Researcher: The binder is an antibody Fv against an archaeal ArsR family transcriptional regulator.

The target is: MQRKKYHPDAYLERKRNVIRGLKARTKILEVMGRANALTIKEVSGLAVLSYSTSRHHLRLLEDEQIVKRKGKRPYKWKITGKGQKRLNQLS

The starting design is: VH: QVQLVQSGAEVKKPGSSVKVSCKASGYTFGDYYLHWVRQAPGQGLEWMGEIIAEDGITDYNQRFKGRVTITADESTSTAYMELSSLRSEDTAVYYCARTNSTRPWVLAIWGQGTLVTVSS VL: DIVMTQTPLSLSVTPGQPASISCRSSQSLVNSFGITYLHWYLQKPGQSPQLLIYEVSNRASGVPDRFSGSGSGTDFTLKISRVEAEDVGVYYCMQALGNIYTFGQGTKLEIK

Predicted structure:
Amino acid sequence: MQRKKYHPDAYLERKRNVIRGLKARTKILEVMGRANALTIKEVSGLAVLSYSTSRHHLRLLEDEQIVKRKGKRPYKWKITGKGQKRLNQLS
Amino acid sequence: QVQLVQSGAEVKKPGSSVKVSCKASGYTFGDYYLHWVRQAPGQGLEWMGEIIAEDGITDYNQRFKGRVTITADESTSTAYMELSSLRSEDTAVYYCARTNSTRPWVLAIWGQGTLVTVSS
Amino acid sequence: DIVMTQTPLSLSVTPGQPASISCRSSQSLVNSFGITYLHWYLQKPGQSPQLLIYEVSNRASGVPDRFSGSGSGTDFTLKISRVEAEDVGVYYCMQALGNIYTFGQGTKLEIK
Repeated sequence: MQRKKYHPDAYLERKRNVIRGLKARTKILEVMGRANALTIKEVSGLAVLSYSTSRHHLRLLEDEQIVKRKGKRPYKWKITGKGQKRLNQLS
Repeated sequence: QVQLVQSGAEVKKPGSSVKVSCKASGYTFGDYYLHWVRQAPGQGLEWMGEIIAEDGITDYNQRFKGRVTITADESTSTAYMELSSLRSEDTAVYYCARTNSTRPWVLAIWGQGTLVTVSS
Repeated sequence: DIVMTQTPLSLSVTPGQPASISCRSSQSLVNSFGITYLHWYLQKPGQSPQLLIYEVSNRASGVPDRFSGSGSGTDFTLKISRVEAEDVGVYYCMQALGNIYTFGQGTKLEIK
């Protein structure tokens, strides 16, 4: 089995996928796969990304319904059913 | 070089309010949490709250709920802490502190402090 | 709120001798990712606090290796292997689990 470099859901359908963005979204999705729901602050610290980078990529993932935000500010973010399907297809 | 420069000392009467500024330089202001911590004379440190300027999202120590307002102005790279209904117990040095970019829970850079004296 | 308790509150040490400061939290500071949200700050006389150690045992930039941190769960220790005159001040532990941060009462270190 070929070693995967980036998370499959880090590839956006409607955006250009550059290496820096793929790395960032991969870190985010790996962290979120281990948690129920996270704030941007928590994503930033756990994925070792700046706040603005984390916010930017969460919004890109949200635009493609891979993640969603819940509750009131500060919102908690979680992987959707679309994102869960992609994760299950990795195995 | 990263700096946090706070406004000067203030003397206030009970019942009034104070607004302390914290001007940041040497980094992208909106990328970092900025916290406020105070220290009464001869006492320890007390966390007051935080802000992330990019979103304007704040969080406050509930001991100050209703009296503390933390704001930020990205155009001037300046954060503000306003404490209302001042009491003599609010006499303290007020610090702003910036976090690490990837550890928003670590207060890495501190301002010089602002003495606020509340007396009649 | 998570209560942080430091002992001792005051410590007088002969130069060159070791010092040890204890910090105890009212609940575990470890998250589900294994990160422990316990930090140490030093406030030298007349100065602002400065970061000394973060996440239990990591020294901040410029902090001498005579400073070390250890512990787990609810019990933490800051050690200075050989106290120097520049180490005088008040040491605070701080917890940053969740959105509300709290400090210990502080430990004043003085030279005998």

How does it sit?

Modeller: All structures and binding effects here are computed, with no binder made or tested. Numbering is sequential along each chain. The heavy chain loops surround target K41 and Y51, with acidic side chains meeting target K41 and R55. Light F33, in CDR-L1, rests on a patch formed by target V31, R34, A35 and L46.

Researcher: Heavy Y33 lies against target K41 and Y51, light I35 grazes target L46, and light Y101 hydrogen-bonds to target K41. Does heavy Y33F with light I35W/Y101R favour or disfavour the complex?

Modeller: It is predicted to disfavour it strongly, and no reliable pose emerges. Arginine may repel target K41, but the mutations cannot be separated.

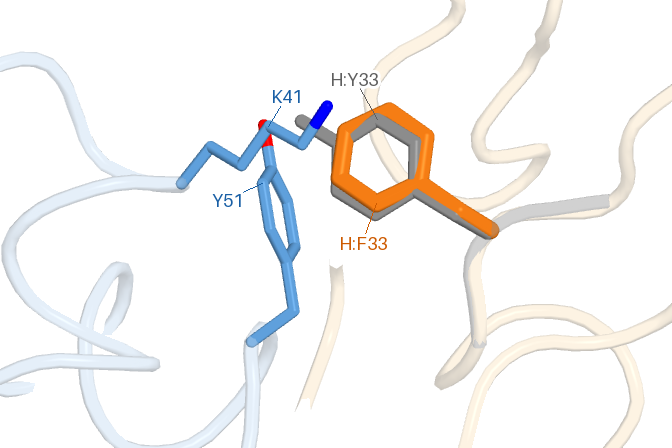
Heavy Y33F is overlaid on the earlier pose by target K41 and Y51, with the old side chain gray, the new orange and the target blue. Each close-up shows one of several predicted models, with close polar atoms joined by dashes; the text goes by what most predictions agree on, which may be fewer bonds.

Researcher: Heavy I52 touches target Y51. Would heavy I52Y with light F33Q/Y101E hold more firmly?

Modeller: No, far less firmly in the prediction, with no settled placement. Polar glutamine may poorly replace the ring covering a largely nonpolar patch.

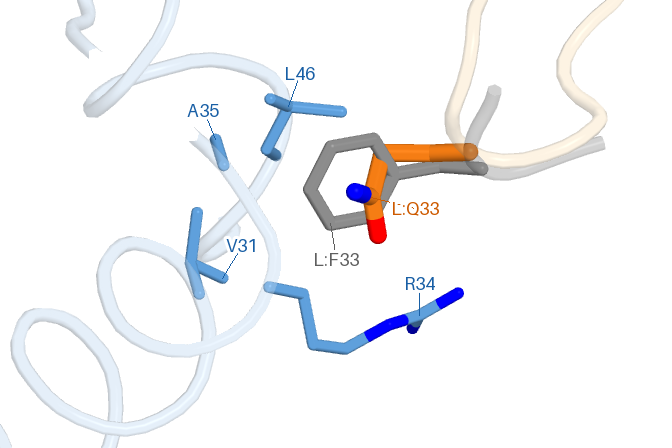
Light F33Q is overlaid on the earlier pose by target V31, R34, A35 and L46.

Researcher: Heavy D31 hydrogen-bonds to target S52. After heavy D31L with light F33G, does binding go down?

Modeller: Yes, predicted binding falls sharply. The pose is uncertain, but leucine's side chain cannot make that bond and glycine leaves nothing to cover the patch, so both could contribute.

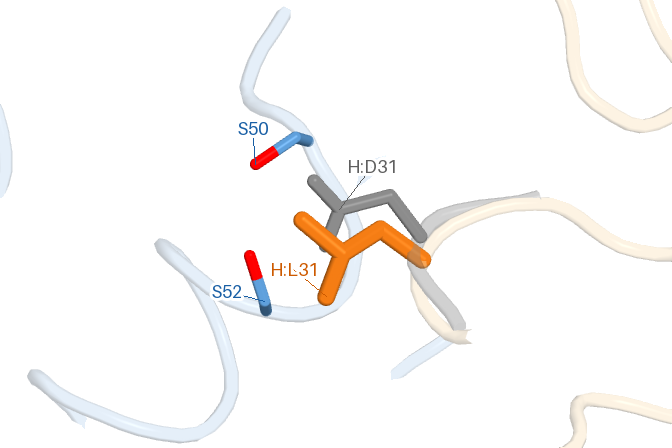
Heavy D31L is overlaid on the earlier pose by target S50 and S52.

Researcher: Heavy E50 forms a salt bridge with target K41, and heavy S101 skims target S44, L49, S50 and Y51. Can I order heavy E50R/S101A without losing binding?

Modeller: No, expect a large drop. There is no dependable pose, though putting a positive charge beside that lysine is a likely cause.

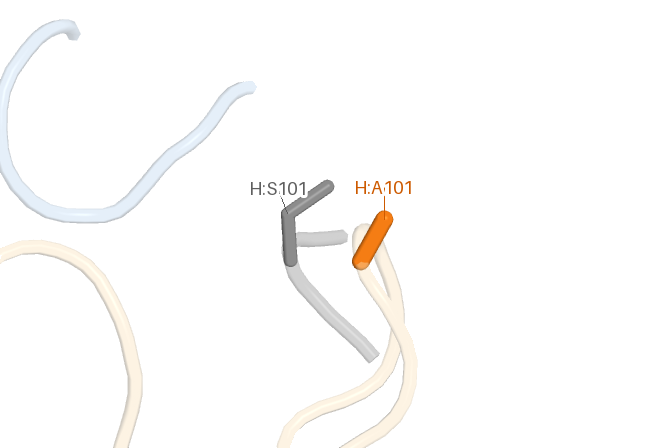
Heavy S101A is overlaid on the earlier pose.

Researcher: Heavy I57 rests on target P74. Is heavy Y33E/I57Y with light F33E harmful or helpful?

Modeller: Very harmful, as modelled, and the contacts are unresolved. Two packing rings become carboxylates, which are probably costly to bury.

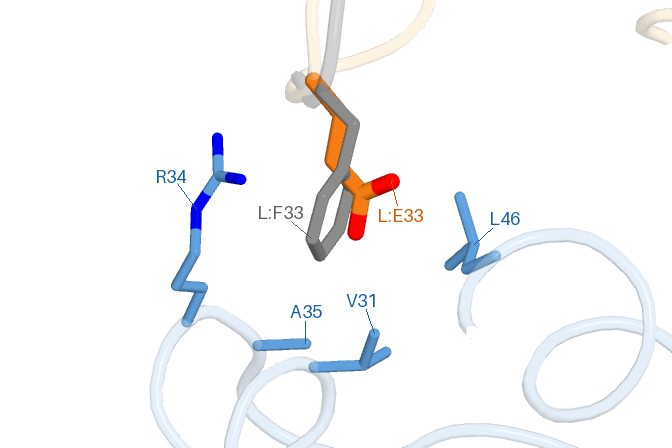
Light F33E is overlaid on the earlier pose by target V31, R34, A35 and L46.

Researcher: Heavy E54 touches target S52 and pairs with target R55, while light S32 brushes target R34. Does heavy Y33L/E54Q with light S32D raise, lower or preserve binding?

Modeller: It greatly lowers predicted binding, leaving no trustworthy arrangement. Losing the ring against target K41 and Y51 is one possible reason.

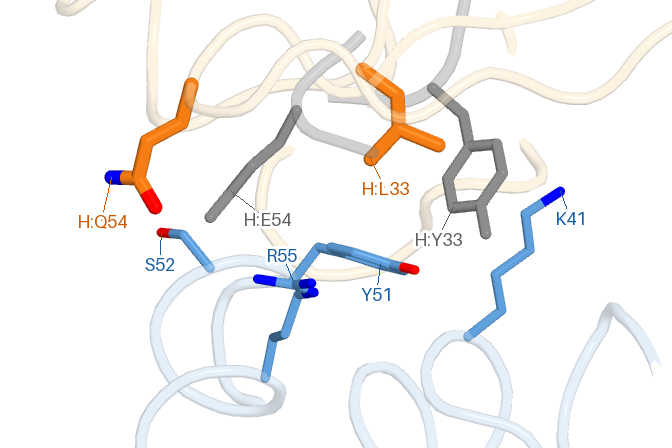
Heavy Y33L/E54Q is shown with target K41, Y51, S52 and R55.

Researcher: Heavy W105 lies on target G45, and light N31 just reaches target L46. Is the complex favoured by heavy W105L with light N31M/Y101N?

Modeller: It is heavily disfavoured in the prediction, without a clear pose. Smaller replacements for the two aromatics may fall short of target G45 and K41.

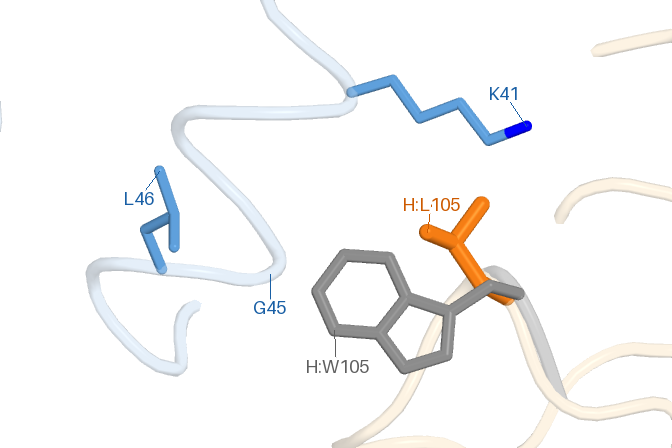
Heavy W105L is overlaid on the earlier pose by target K41, G45 and L46.

Researcher: Would heavy I52L with light N31S/F33I, changing the contacts at target Y51 and the patch around target L46, grip more firmly?

Modeller: No, the computed grip is much weaker and the placement unclear. Both packing residues stay hydrophobic, so shape may matter, although light N31S could also contribute.

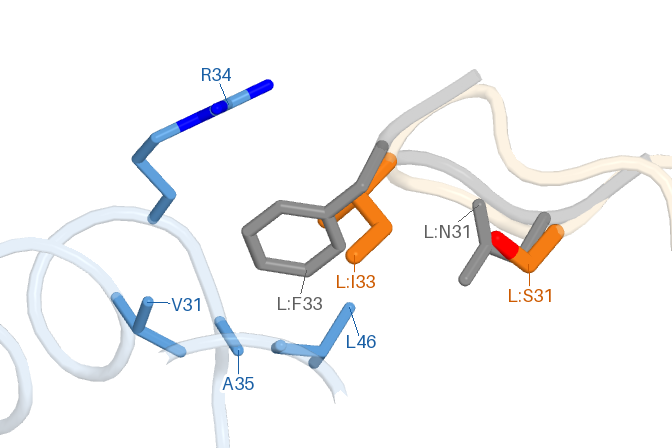
Light N31S/F33I is overlaid on the earlier pose by target V31, R34, A35 and L46.

Researcher: Heavy G56, in CDR-H2, has no consistent target contact. Does binding fall after heavy G56D?

Modeller: No, predicted binding stays about level. The aspartate only grazes target R73, perhaps too lightly to matter. The starting design remains the best design so far.

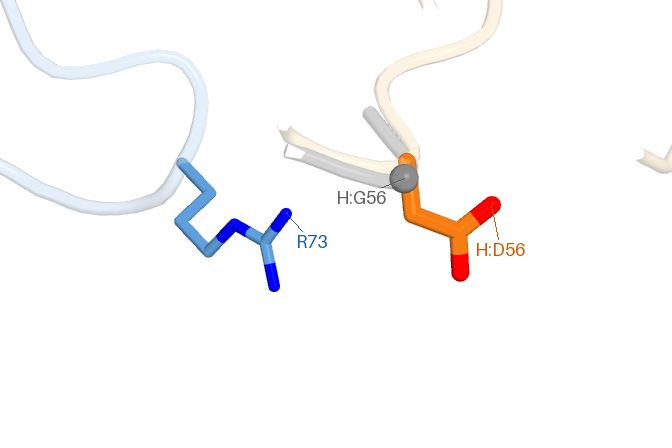
Heavy G56D is shown with target R73.

Researcher: Heavy Y33F/E54L/W105Y alters the ring on target K41 and Y51, a salt bridge to target R55 and the ring on target G45. Can I order it without losing binding?

Modeller: Yes, binding is expected to improve, and this becomes the best design so far. Heavy F33 keeps the same partners, while heavy L54 trades the salt bridge for packing against target Y51, S52 and R55. Heavy Y105 only skims target G45. Elsewhere, light I35 settles against target L46 and heavy D31 loses its hydrogen bond. Leucine's nonpolar contact may explain the gain, but no variant isolates it.

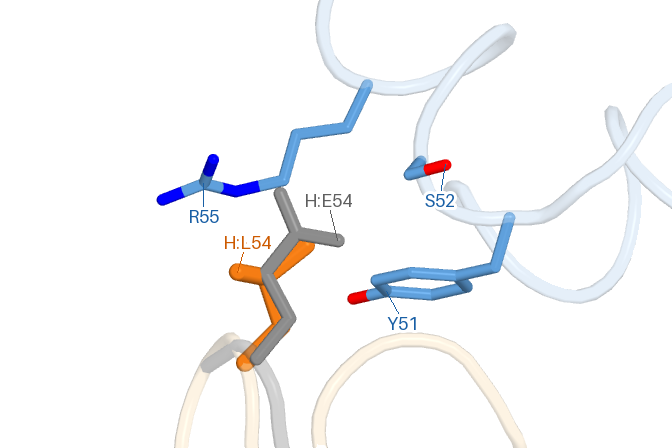
Heavy E54L is shown with target Y51, S52 and R55.

Researcher: Heavy G56 still has no steady partner. On this background, is heavy G56D harmful or helpful?

Modeller: Helpful, by prediction, and it is carried forward. The aspartate again just brushes target R73. Charge attraction may contribute, but the contacts do not explain why it helps only on this background.

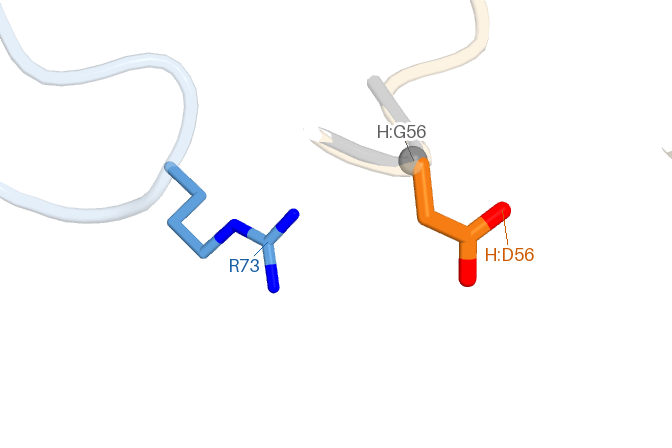
Heavy G56D is shown beside target R73.

Researcher: Heavy S101 now lightly touches target L49, S50 and Y51, and light Y101 still hydrogen-bonds to target K41. Does heavy S101L with light Y101W raise, lower or preserve binding?

Modeller: It raises modelled binding, so both mutations join the best design so far. Heavy L101 sits against target S50, while light W101 loses the hydrogen bond and scarcely reaches target K41. Heavy D31 regains its bond to target S52, heavy P104 adds target G45, and heavy Y105 meets target K41, though light I35 no longer presses on target L46. A snugger CDR-H3 may outweigh the losses, with either mutation responsible, or both.

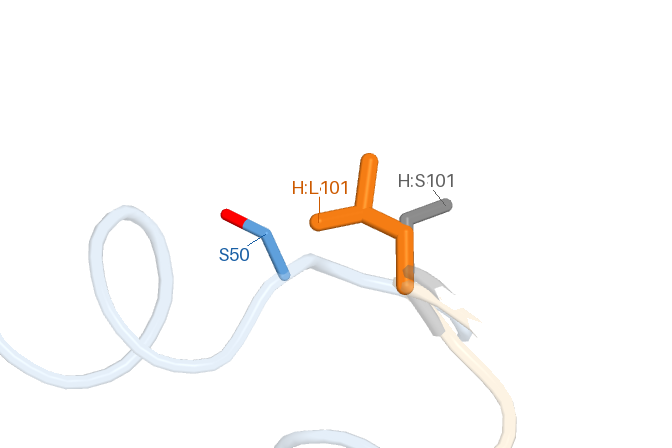
Heavy S101L is shown with target S50.

Researcher: Heavy F33 and Y105 both touch target K41, the former also target Y51, and light F33 still covers its patch. Does heavy F33P/Y105A with light F33Y favour the complex?

Modeller: It is predicted to disfavour it severely, with no credible pose. Removing two rings around the lysine is a plausible cause, and proline may also distort CDR-H1.

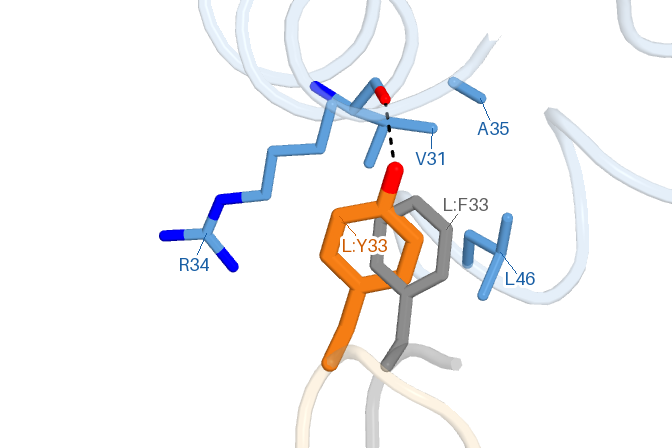
Light F33Y is shown with target V31, R34, A35 and L46.

Researcher: Heavy P104 lies against target K41 and G45, next to heavy Y105. Would heavy P104E/Y105Q hold on more firmly?

Modeller: No, far less firmly as computed, and its position is uncertain. Glutamate could in principle pair with the lysine, but this spot seems to need packing, and perhaps proline's stiffness.

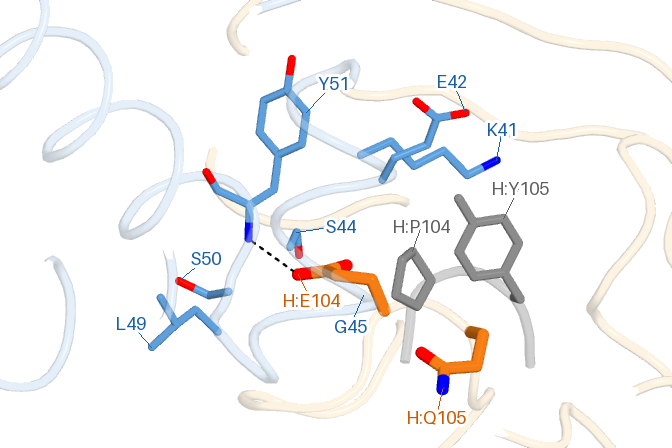
Heavy P104E/Y105Q is shown with target K41, E42, S44, G45, L49, S50 and Y51.

Researcher: Heavy Y32 has no stable contact, heavy T102 touches target V48 and L49, and light F33 spans the patch around target V31. Does binding go down after heavy Y32H/T102S with light F33L?

Modeller: Yes, predicted binding goes down, so the variant is not kept. Heavy H32 still lacks a partner, heavy S102 keeps the same neighbours, and heavy D31 adds packing with target S52. Light L33 retains target R34, A35 and L46 but misses target V31. That shorter reach may explain the decline, though the other mutations could share in it.

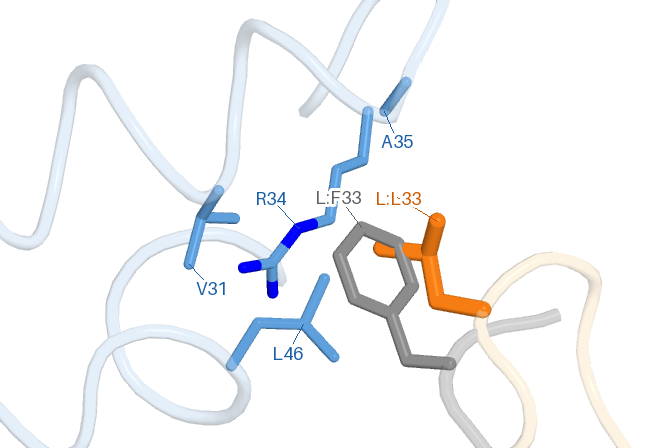
Light F33L is shown with target V31, R34, A35 and L46.

Researcher: Which design is best overall?

Modeller: The one carrying heavy Y33F/E54L/G56D/S101L/W105Y and light Y101W. It is predicted to bind far better than the start, with moderate confidence in its interface.

Its sequence is: VH: QVQLVQSGAEVKKPGSSVKVSCKASGYTFGDYFLHWVRQAPGQGLEWMGEIIALDDITDYNQRFKGRVTITADESTSTAYMELSSLRSEDTAVYYCARTNLTRPYVLAIWGQGTLVTVSS VL: DIVMTQTPLSLSVTPGQPASISCRSSQSLVNSFGITYLHWYLQKPGQSPQLLIYEVSNRASGVPDRFSGSGSGTDFTLKISRVEAEDVGVYYCMQALGNIWTFGQGTKLEIK

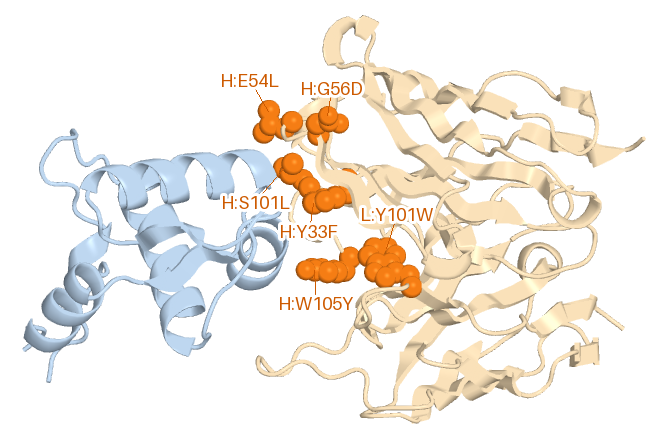
The whole final complex shows the target in pale blue, the binder in pale orange and the side chains that differ from the start as orange spheres.

Researcher: What does this target want from a binder?

Modeller: The predictions favour nonpolar packing around a few well-placed acids. Heavy E50 pairs with target K41, which is flanked by the rings of heavy F33, P104 and Y105. Heavy D55, never varied here, pairs with target R55 and hydrogen-bonds to target Y51 and, through a backbone contact, R73. Aliphatic heavy I52, L54 and I57 together cover target Y51, S52, R55 and P74. Heavy L101 and T102 follow the target's V48 to S50 loop, and heavy D31 bonds to target S52. An acid at heavy 56 can help, depending on background.

The predictions also favour keeping phenylalanine at light 33, across target V31, R34, A35 and L46, since every variant replacing it fares worse. They argue against positive charges near target K41 and against exchanging the rings around it for small or polar side chains. Those warnings all come from combined mutations, so the blame on any single position remains an inference.